# Side-chain replacements in a nanobody against a Parvibaculum winged helix protein

The nanobody covers a largely helical surface of a winged helix DNA-binding protein from Parvibaculum, where acidic and basic side chains lie among small hydrophobic patches and adjoining loops. All structures and effects on binding described here are computed, and none is measured.

Target sequence: MSMQTLTNDRQNWGARPLSQTATPASHEGALTRHRARMLLDLYNARMKFFPTGLFADPAWDMLLDLTHARLAGKRISVSSLCIAANVPATTALRRIGDLVGSGLAVRVKDESDGRRVFVELTDDGFARMGRYLESVLKAMSADTSLAVK

Starting nanobody: QVQLQESGGGLVQAGGSLRLSCAASGRTSSLRAMGWFRKAPGKEREFVAAINLRGGNTYYADSVKGRFAFSRDNAKNTVYLQMNSLKPEDTAVYYCVAGEFSAALTDDEDLYDYWGQGTQVTVSS

Structure prediction before any mutation:
């Protein structure tokens, strides 16, 4: 029997309004998450054109999850990242260690459950994901007649 | 926005089978996981099963392992839950769920961004 902390106090699953204001600074969360979805679209699209087993990129999958978690105000446990990595657990744990050792992520203990550990992007890791995303969007928009921002 | 439409619920005798379907529509290209939760009267909502839309790996709650099987049709953006050897305790409203996190394969409800309206499954003894 797997025991888990039941006092998570999180609570409701009601949709949080996406009504935060649309200024450049206040846009950052909503606009960045929208742009991050474009990276998910491109990454996911490979399954339509290439065999799914041809590519394995668990570190990138983890970075995408952690970026979206930070933008959504959510936390992801080590175990959840490992289950989702679609590689052996030891390989997934090594990749988490690589992200932490590279200064892109940190492990954070769950104060309500001493056995649960979260993984979160560092400020530097999040900033790098943002700059990468911006660079990709600029490169893509430079090749079209449609002006982008 | 992603919309999820469940179907396939109904009344079945214990030991019987049902196949739930969930069709996703809207902006589905960024989805990374789909799955099912259920809510029985007097109980908390619980995780049933999920599938990683990239790699196809599946994860099941202990209470349904060996009896329920997940599958998908990528061309139709549809997932299926084959429920065999049904028991009265499987009676619940079943909700299709989807998220943009690969890590949503666990029972962490917070990682599922989209929820269907639910379909009733009733297993008579």
């Amino acid at each position: 029997m797997s025991m888990q902390t039941l006092t998570n106090d999180r609570q409701n699953w009601g949709a949080r309004p996406l009504s935060q204001t649309a200024t450049p600074a206040s846009h950052e969360g909503a606009l960045t998450r929208h742009r991050a979805r474009m990276l998910l679209d491109l990454y996911n699209a490979r399954m339509k054109f290439f065999p799914t087993g041809l590519f394995a990129d668990p570190a990138w999958d983890m970075l995408l999850d952690l970026t979206h978690a930070r933008l959504a105000g959510k936390r992801i446990s080590v175990s959840s990242l490992c289950i989702a990595a679609n590689v052996p657990a030891t390989t997934a744990l090594r990749r988490i260690g690589d992200l932490v050792g590279s200064g892109l992520a940190v492990r954070v203990k769950d104060e309500s459950d001493g056995r649960r550990v979260f993984v979160e992007l560092t400020d530097d890791g999040f900033a790098r994901m943002g700059r990468y995303l911006e660079s990709v969007l600029k490169a893509m928009s430079a090749d079209t007649s449609l002006a982008v921002k | 926005q992603v919309q999820l439409q469940e179907s396939g619920g109904g009344l079945v005798q214990a030991g019987g089978s049902l196949r739930l379907s969930c069709a996703a529509s809207g902006r589905t290209s960024s989805l990374r996981a789909m799955g099912w939760f259920r809510k029985a009267p007097g109980k908390e909502r619980e995780f049933v099963a999920a599938i990683n839309l990239r790699g196809g790996n599946t994860y099941y709650a202990d209470s349904v392992k060996g009896r329920f099987a997940f599958s998908r049709d990528n061309a139709k953006n549809t997932v299926y839950l084959q429920m065999n050897s049904l028991k009265p305790e499987d009676t619940a409203v079943y909700y299709c769920v989807a998220g943009e996190f690969s890590a949503a394969l666990t029972d962490d409800e917070d990682l599922y961004d989209y929820w269907g309206q639910g379909t009733q499954v009733t297993v008579s003894s």

Residues are numbered sequentially along each chain, without an antibody numbering scheme. Every replacement is in the nanobody, and each mutant is made from and compared with the template, the best design so far.

## Phe101 to Gly

Phe101, in CDR3, lies against target Asp65, His68, Ala69, Lys74 and Ile76. With glycine here, computed binding goes down sharply. The mutant cannot be placed reliably, probably because it loses a hydrophobic anchor.

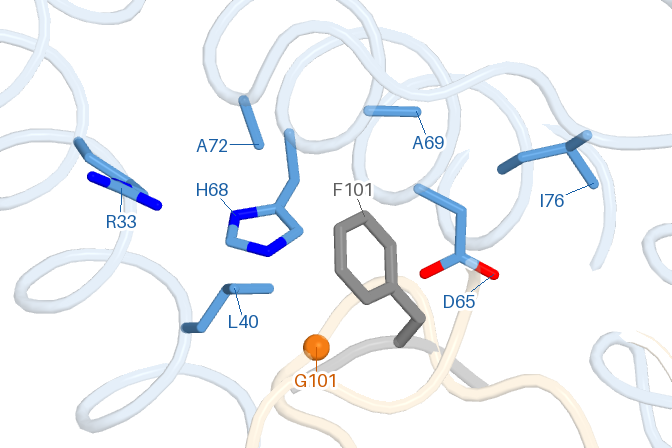
Phe101 to Gly near target His68, Ala69 and Ile76, with the old side chain gray, the new residue orange and the target blue. These views use one predicted model apiece and draw its polar contacts as dashes; the text follows the consensus of the predictions, so the two can differ.

## Ser29 to Phe

Ser29, in CDR1, hydrogen-bonds to target Asp41 and, through backbone, to Asn44. Computed binding goes down. The ring rests on target Ala45 and Lys48, apparently a poor exchange for those bonds.

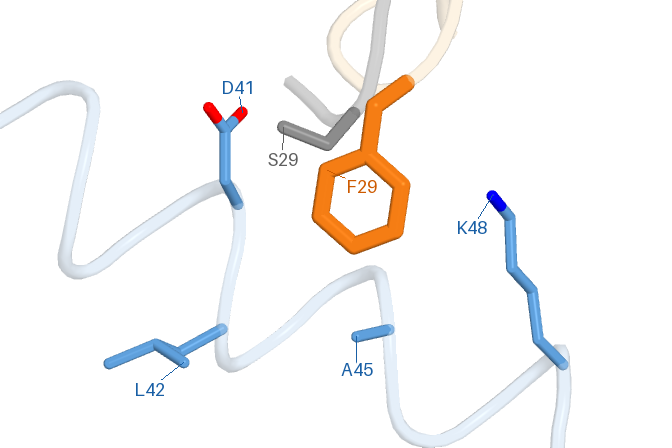
Ser29 to Phe near target Asp41, Ala45 and Lys48.

## Ser102 to Gly

Ser102, in CDR3, makes a backbone hydrogen bond to target Asp65. On removal of its side chain, computed binding goes down. That bond survives, but nanobody Ser29 and Arg32 lose contact with target Asn44 and Leu40, respectively. Glycine may loosen the loop.

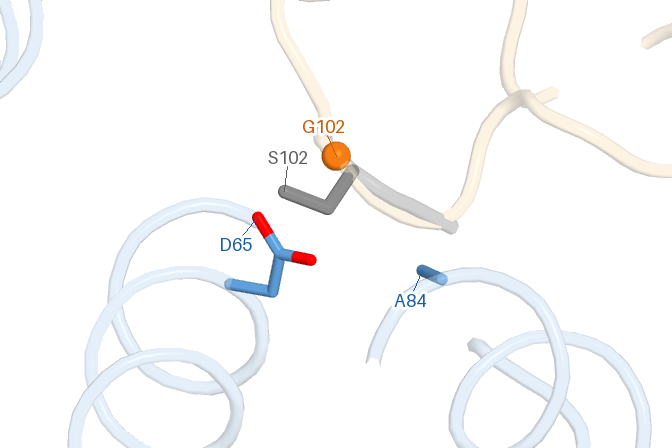
Ser102 to Gly near target Asp65 and Ala84.

## Ser30 to Asn and Glu100 to Gln

Ser30 (CDR1) touches target Leu40, and Glu100 (CDR3) forms a salt bridge with target Arg37. Computed binding goes down for the pair, and the binding geometry becomes uncertain. Neutral glutamine cannot keep the salt bridge, though either replacement could be responsible.

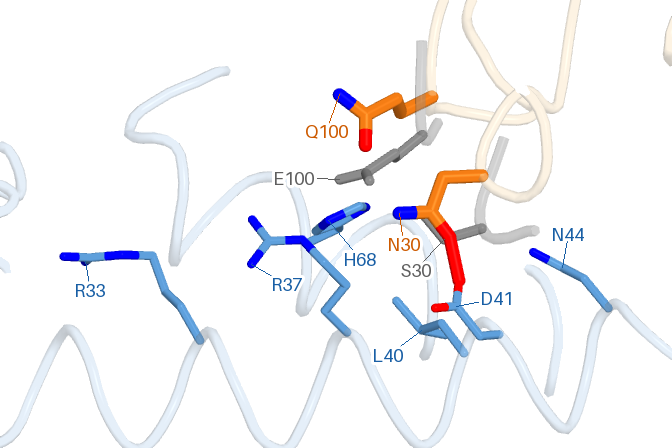
Ser30 to Asn and Glu100 to Gln near target Arg37 and Leu40.

## Asn57 to His

Asn57, in CDR2, hydrogen-bonds to the backbone of target Ile83 and touches Asn86. Computed binding stays about level, and the template is retained. Histidine only grazes Asn86 while other contacts rearrange, suggesting that the hydrogen bond is dispensable.

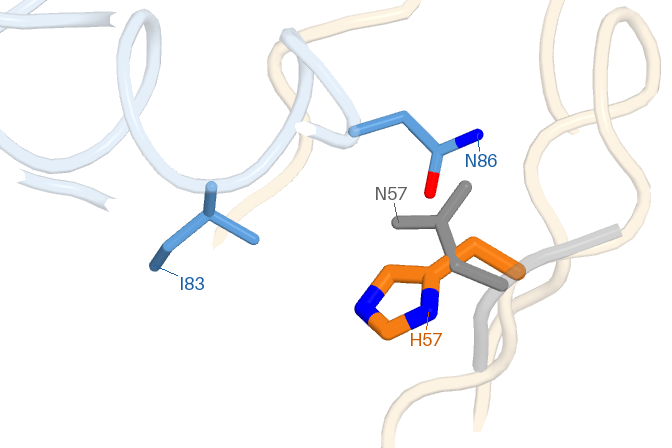
Asn57 to His near target Ile83 and Asn86.

## Arg32 to Lys

Arg32, in CDR1, lies against target Leu40 and forms salt bridges with Asp61 and Asp65. Lysine makes computed binding go down, and no dependable pose emerges. Since the charge is conserved, arginine's reach and branched hydrogen-bonding group probably matter.

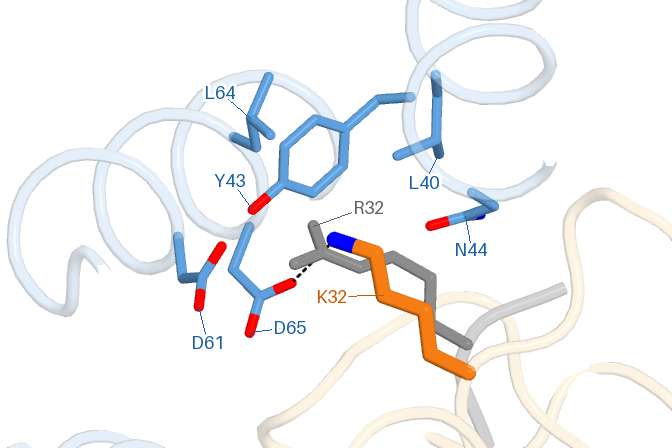
Arg32 to Lys near target Leu40, Asp61 and Asp65.

## Ser30 to Val and Glu100 to Arg

The template's Ser30 contacts target Leu40, and its Glu100 pairs with target Arg37. With both replaced, computed binding goes down. Val30 hardly reaches target Asp41, and Arg100 sits close to Arg37. Repulsion between the arginines is a plausible cause, but is not tested alone.

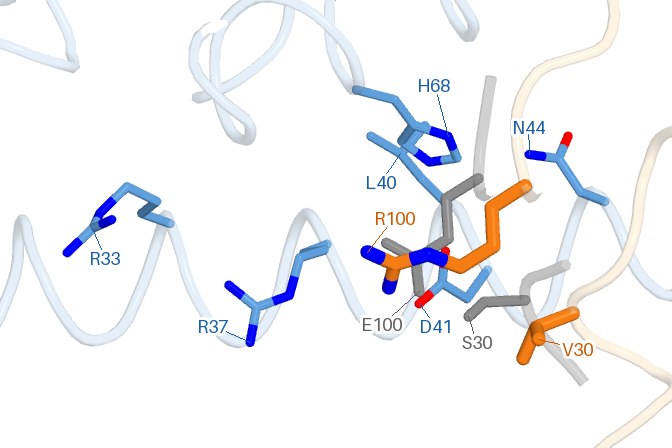
Ser30 to Val and Glu100 to Arg near target Arg37, Leu40 and Asp41.

## Ser30 to Asp

Here Ser30, the neighbor of target Leu40, is replaced alone. Computed binding goes down. Aspartate gains a salt bridge with target Arg37, but the nanobody shifts, breaking the hydrogen bonds of its Ser29 and parting its Arg32 from Leu40. These losses seem to outweigh the gain.

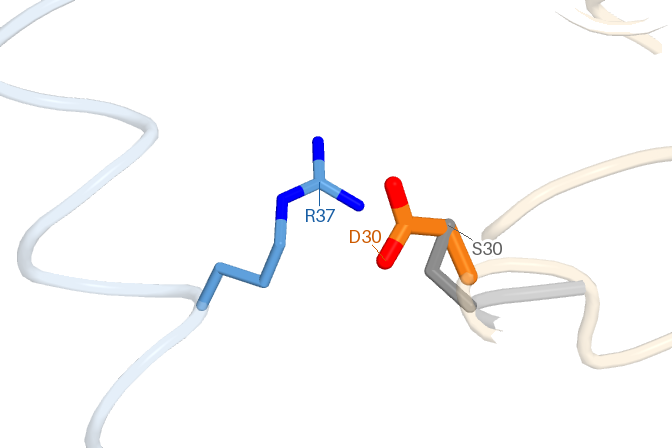
Ser30 to Asp beside target Arg37, with the old nanobody laid onto the new pose.

## Ser102 to Glu

Ser102 holds target Asp65 by a backbone hydrogen bond. Glutamate leaves computed binding essentially unchanged and is not adopted. It keeps the bond and reaches target Ala84, a gain perhaps offset by placing an acid near Asp65.

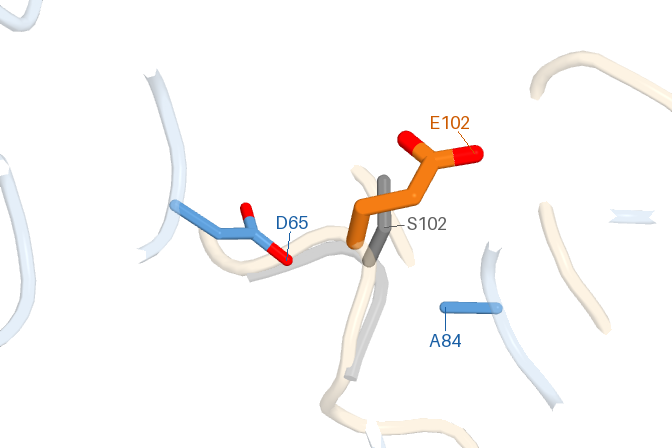
Ser102 to Glu near target Asp65 and Ala84.

## Phe101 to Leu and Leu105 to Val

Phe101 occupies the target patch around His68, Ala69 and Ile76, while Leu105, also in CDR3, covers target Ile83 and Ala84. Computed binding goes up, and this mutant becomes the template. Leu101 keeps all the ring's partners, whereas Val105 just brushes Ile83. Smaller hydrophobic side chains may seat the loop better, but the contacts do not explain the gain, and neither replacement can be credited alone.

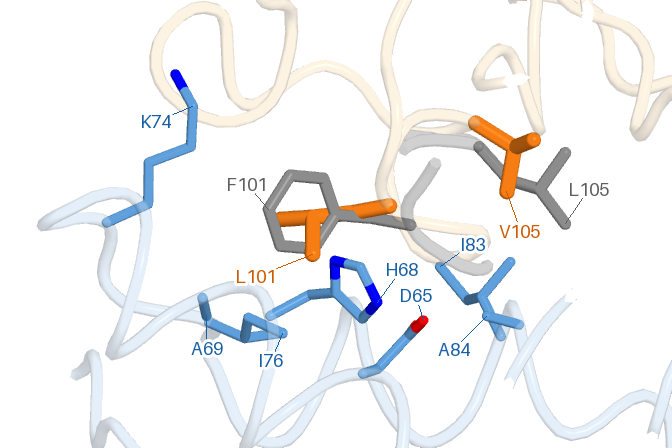
Phe101 to Leu and Leu105 to Val near target His68, Ile76, Ile83 and Ala84.

## Asp113 to His

Asp113, in CDR3, forms a salt bridge with target Lys74. In the histidine mutant, computed binding goes down. His113 still touches Lys74, but nanobody Leu101 no longer does. The negative charge may help hold this flexible lysine in place.

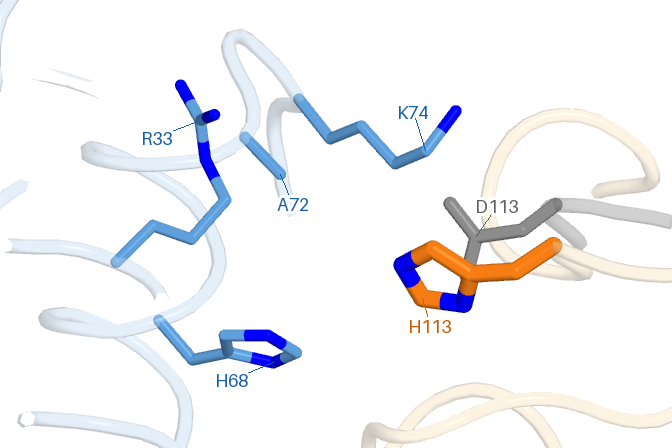
Asp113 to His near target His68 and Lys74.

## Ser102 to Lys

In the current template, Ser102 hydrogen-bonds to target Asp65 through both backbone and side chain. With lysine, computed binding goes up, and the replacement is carried forward. Lys102 keeps the backbone bond, touches target Ala84 and forms a salt bridge with Asp61, while nanobody Tyr59 gains a hydrogen bond to target Asn86. Glutamate also reaches Ala84 without benefit, so the positive charge is the likelier explanation.

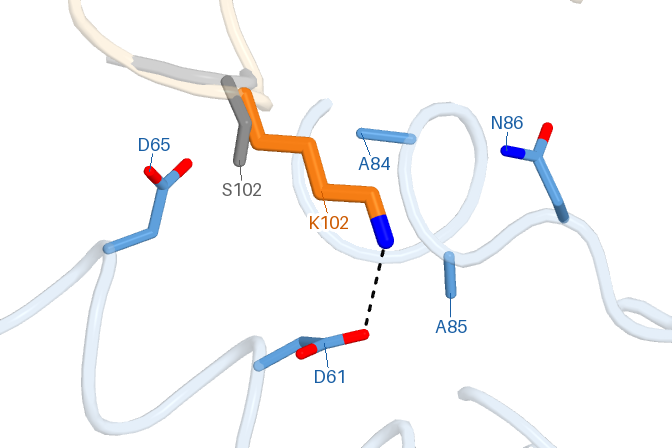
Ser102 to Lys near target Asp61, Asp65 and Ala84.

## Ala103 to Gly

Ala103, in CDR3, nestles against target Ile76 and Ser80 and makes a backbone hydrogen bond to Asp65. Without its methyl group, computed binding goes down steeply. The bond remains, but the Ile76 and Ser80 contacts vanish, and nanobody Tyr59 and Val105 release target Asn86 and Ala84. The methyl probably fills a small hollow and steadies the loop.

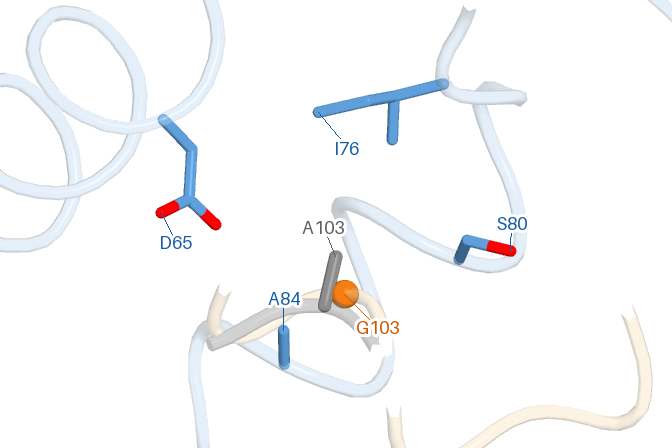
Ala103 to Gly near target Asp65, Ile76 and Ser80.

## Lys102 to Tyr and Ala103 to Asn

Lys102 pairs with target Asp61, and Ala103 sits against target Ile76 and Ser80. Computed binding goes down by a wide margin. Tyr102 hydrogen-bonds to target Tyr43 but gives up the salt bridge. Asn103 bonds to the backbone of target Ala84 and loses alanine's contacts. Either loss could account for the result.

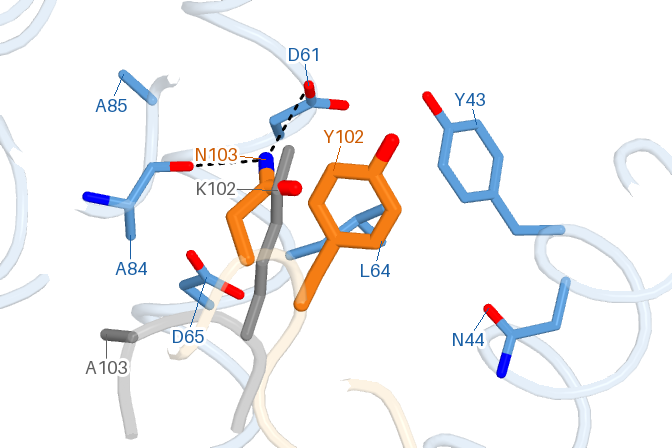
Lys102 to Tyr and Ala103 to Asn near target Tyr43, Asp61, Asp65 and Ala84.

## Tyr112 to Asn

Tyr112, in CDR3, has only marginal contact with target Lys74. Computed binding goes down. Asparagine is equally peripheral, so its own contacts offer no explanation. Nanobody Leu101 loses Lys74, hinting that the ring supports the loop's shape.

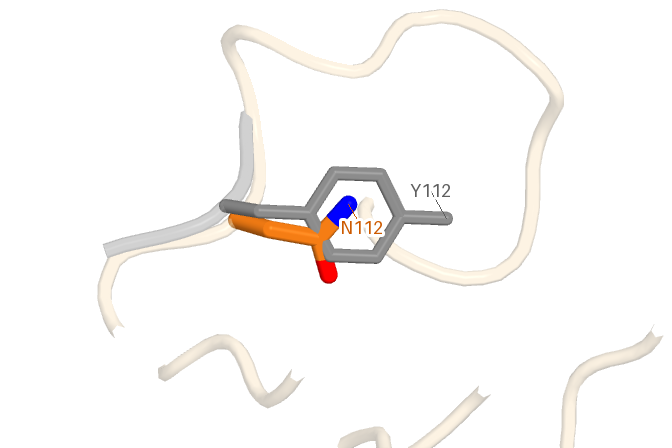
Tyr112 to Asn, with no target residue close enough to be drawn.

## Ala103 to Ile and Leu111 to Ile

Ala103 and Leu111, both in CDR3, touch target Ile76, and Ala103 also meets Ser80. With isoleucine at both, computed binding goes down heavily, and the mutant's placement is unreliable. Crowding at 103 or altered branching at 111 could be the cause.

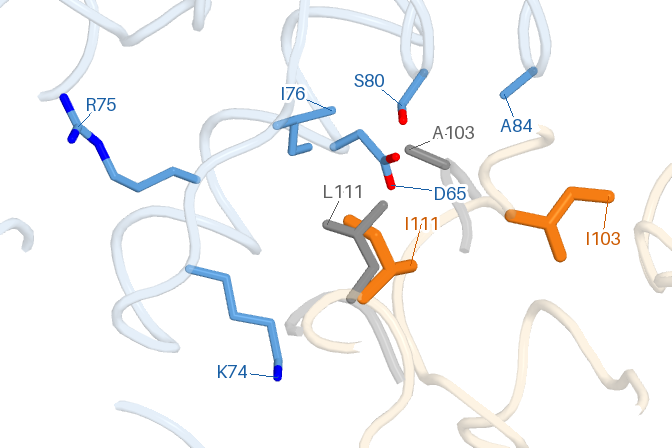
Ala103 to Ile and Leu111 to Ile near target Ile76 and Ser80, with the mutant laid onto the template's pose.

## Leu111 to Gly

Leu111 rests against target Ile76. When it is reduced to glycine, computed binding goes far down and the model settles on no trustworthy arrangement. Leucine likely both shields Ile76 and braces CDR3.

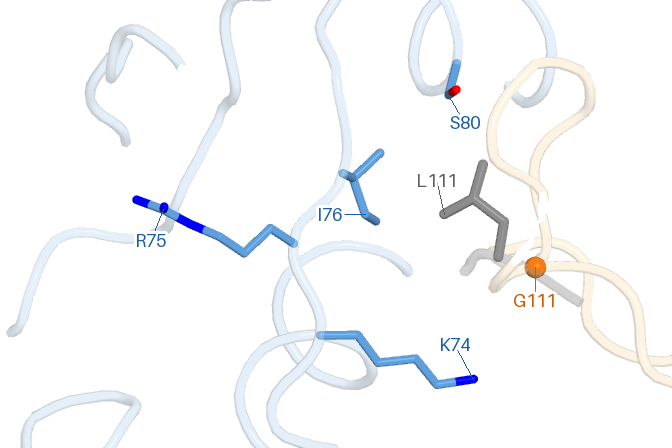
Leu111 to Gly near target Lys74 and Ile76.

## Ser29 to Asn and Lys102 to Leu

Ser29 has no stable target contact in this template, while Lys102 bridges to target Asp61. For this pair, computed binding goes down. Asn29 hydrogen-bonds to target Lys48, and Leu102 touches Asp61 without pairing with its charge. The lost salt bridge is a likely contributor, although the replacements are not separated.

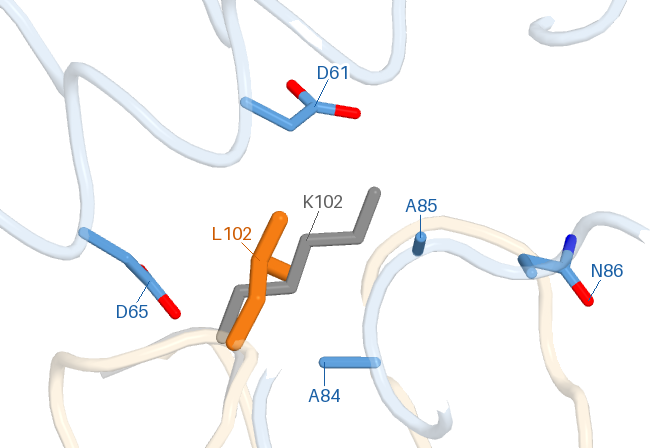
Lys102 to Leu near target Asp61, Asp65 and Ala84.

## The resulting design and what the target favors

The best design carries Phe101 to Leu, Ser102 to Lys and Leu105 to Val. Its computed binding is far above that of the starting nanobody, and its interface is predicted with moderate confidence.

Final nanobody: QVQLQESGGGLVQAGGSLRLSCAASGRTSSLRAMGWFRKAPGKEREFVAAINLRGGNTYYADSVKGRFAFSRDNAKNTVYLQMNSLKPEDTAVYYCVAGELKAAVTDDEDLYDYWGQGTQVTVSS

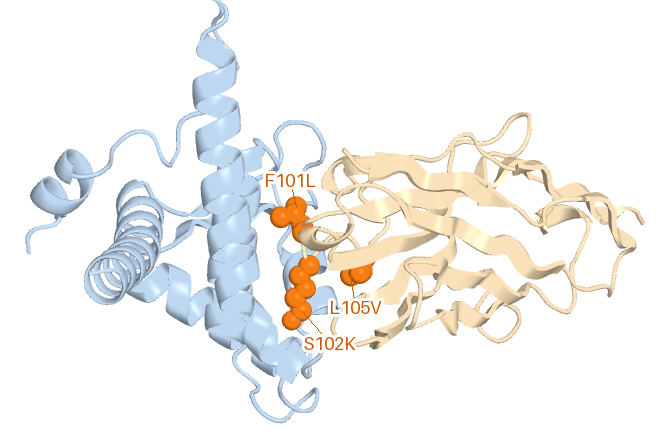
The final complex, with the target pale blue, the nanobody pale orange and the changed side chains as orange spheres.

The predictions favor an interface carried by CDR3. They call for a substantial hydrophobic side chain at nanobody position 101, against target His68, Ala69 and Ile76, with alanine at 103 and leucine at 111 also meeting Ile76. Leucine at 101 is favored together with valine at 105, though neither is tested alone.

Around this core, the predictions favor complementary charges: nanobody Lys102 for target Asp61, Asp113 for target Lys74 and, less certainly, Glu100 for target Arg37. The backbone at 102 and 103 should stay within hydrogen-bonding reach of target Asp65. Nanobody Tyr112 is worth keeping, as are Ser29, Ser30 and Arg32, although CDR1 contacts differ in the final model, where Arg32 pairs with target Asp41.

The predictions disfavor glycine at 101, 102, 103 or 111, and probably larger side chains at 103. They also weigh against new contacts, even salt bridges, that displace established ones.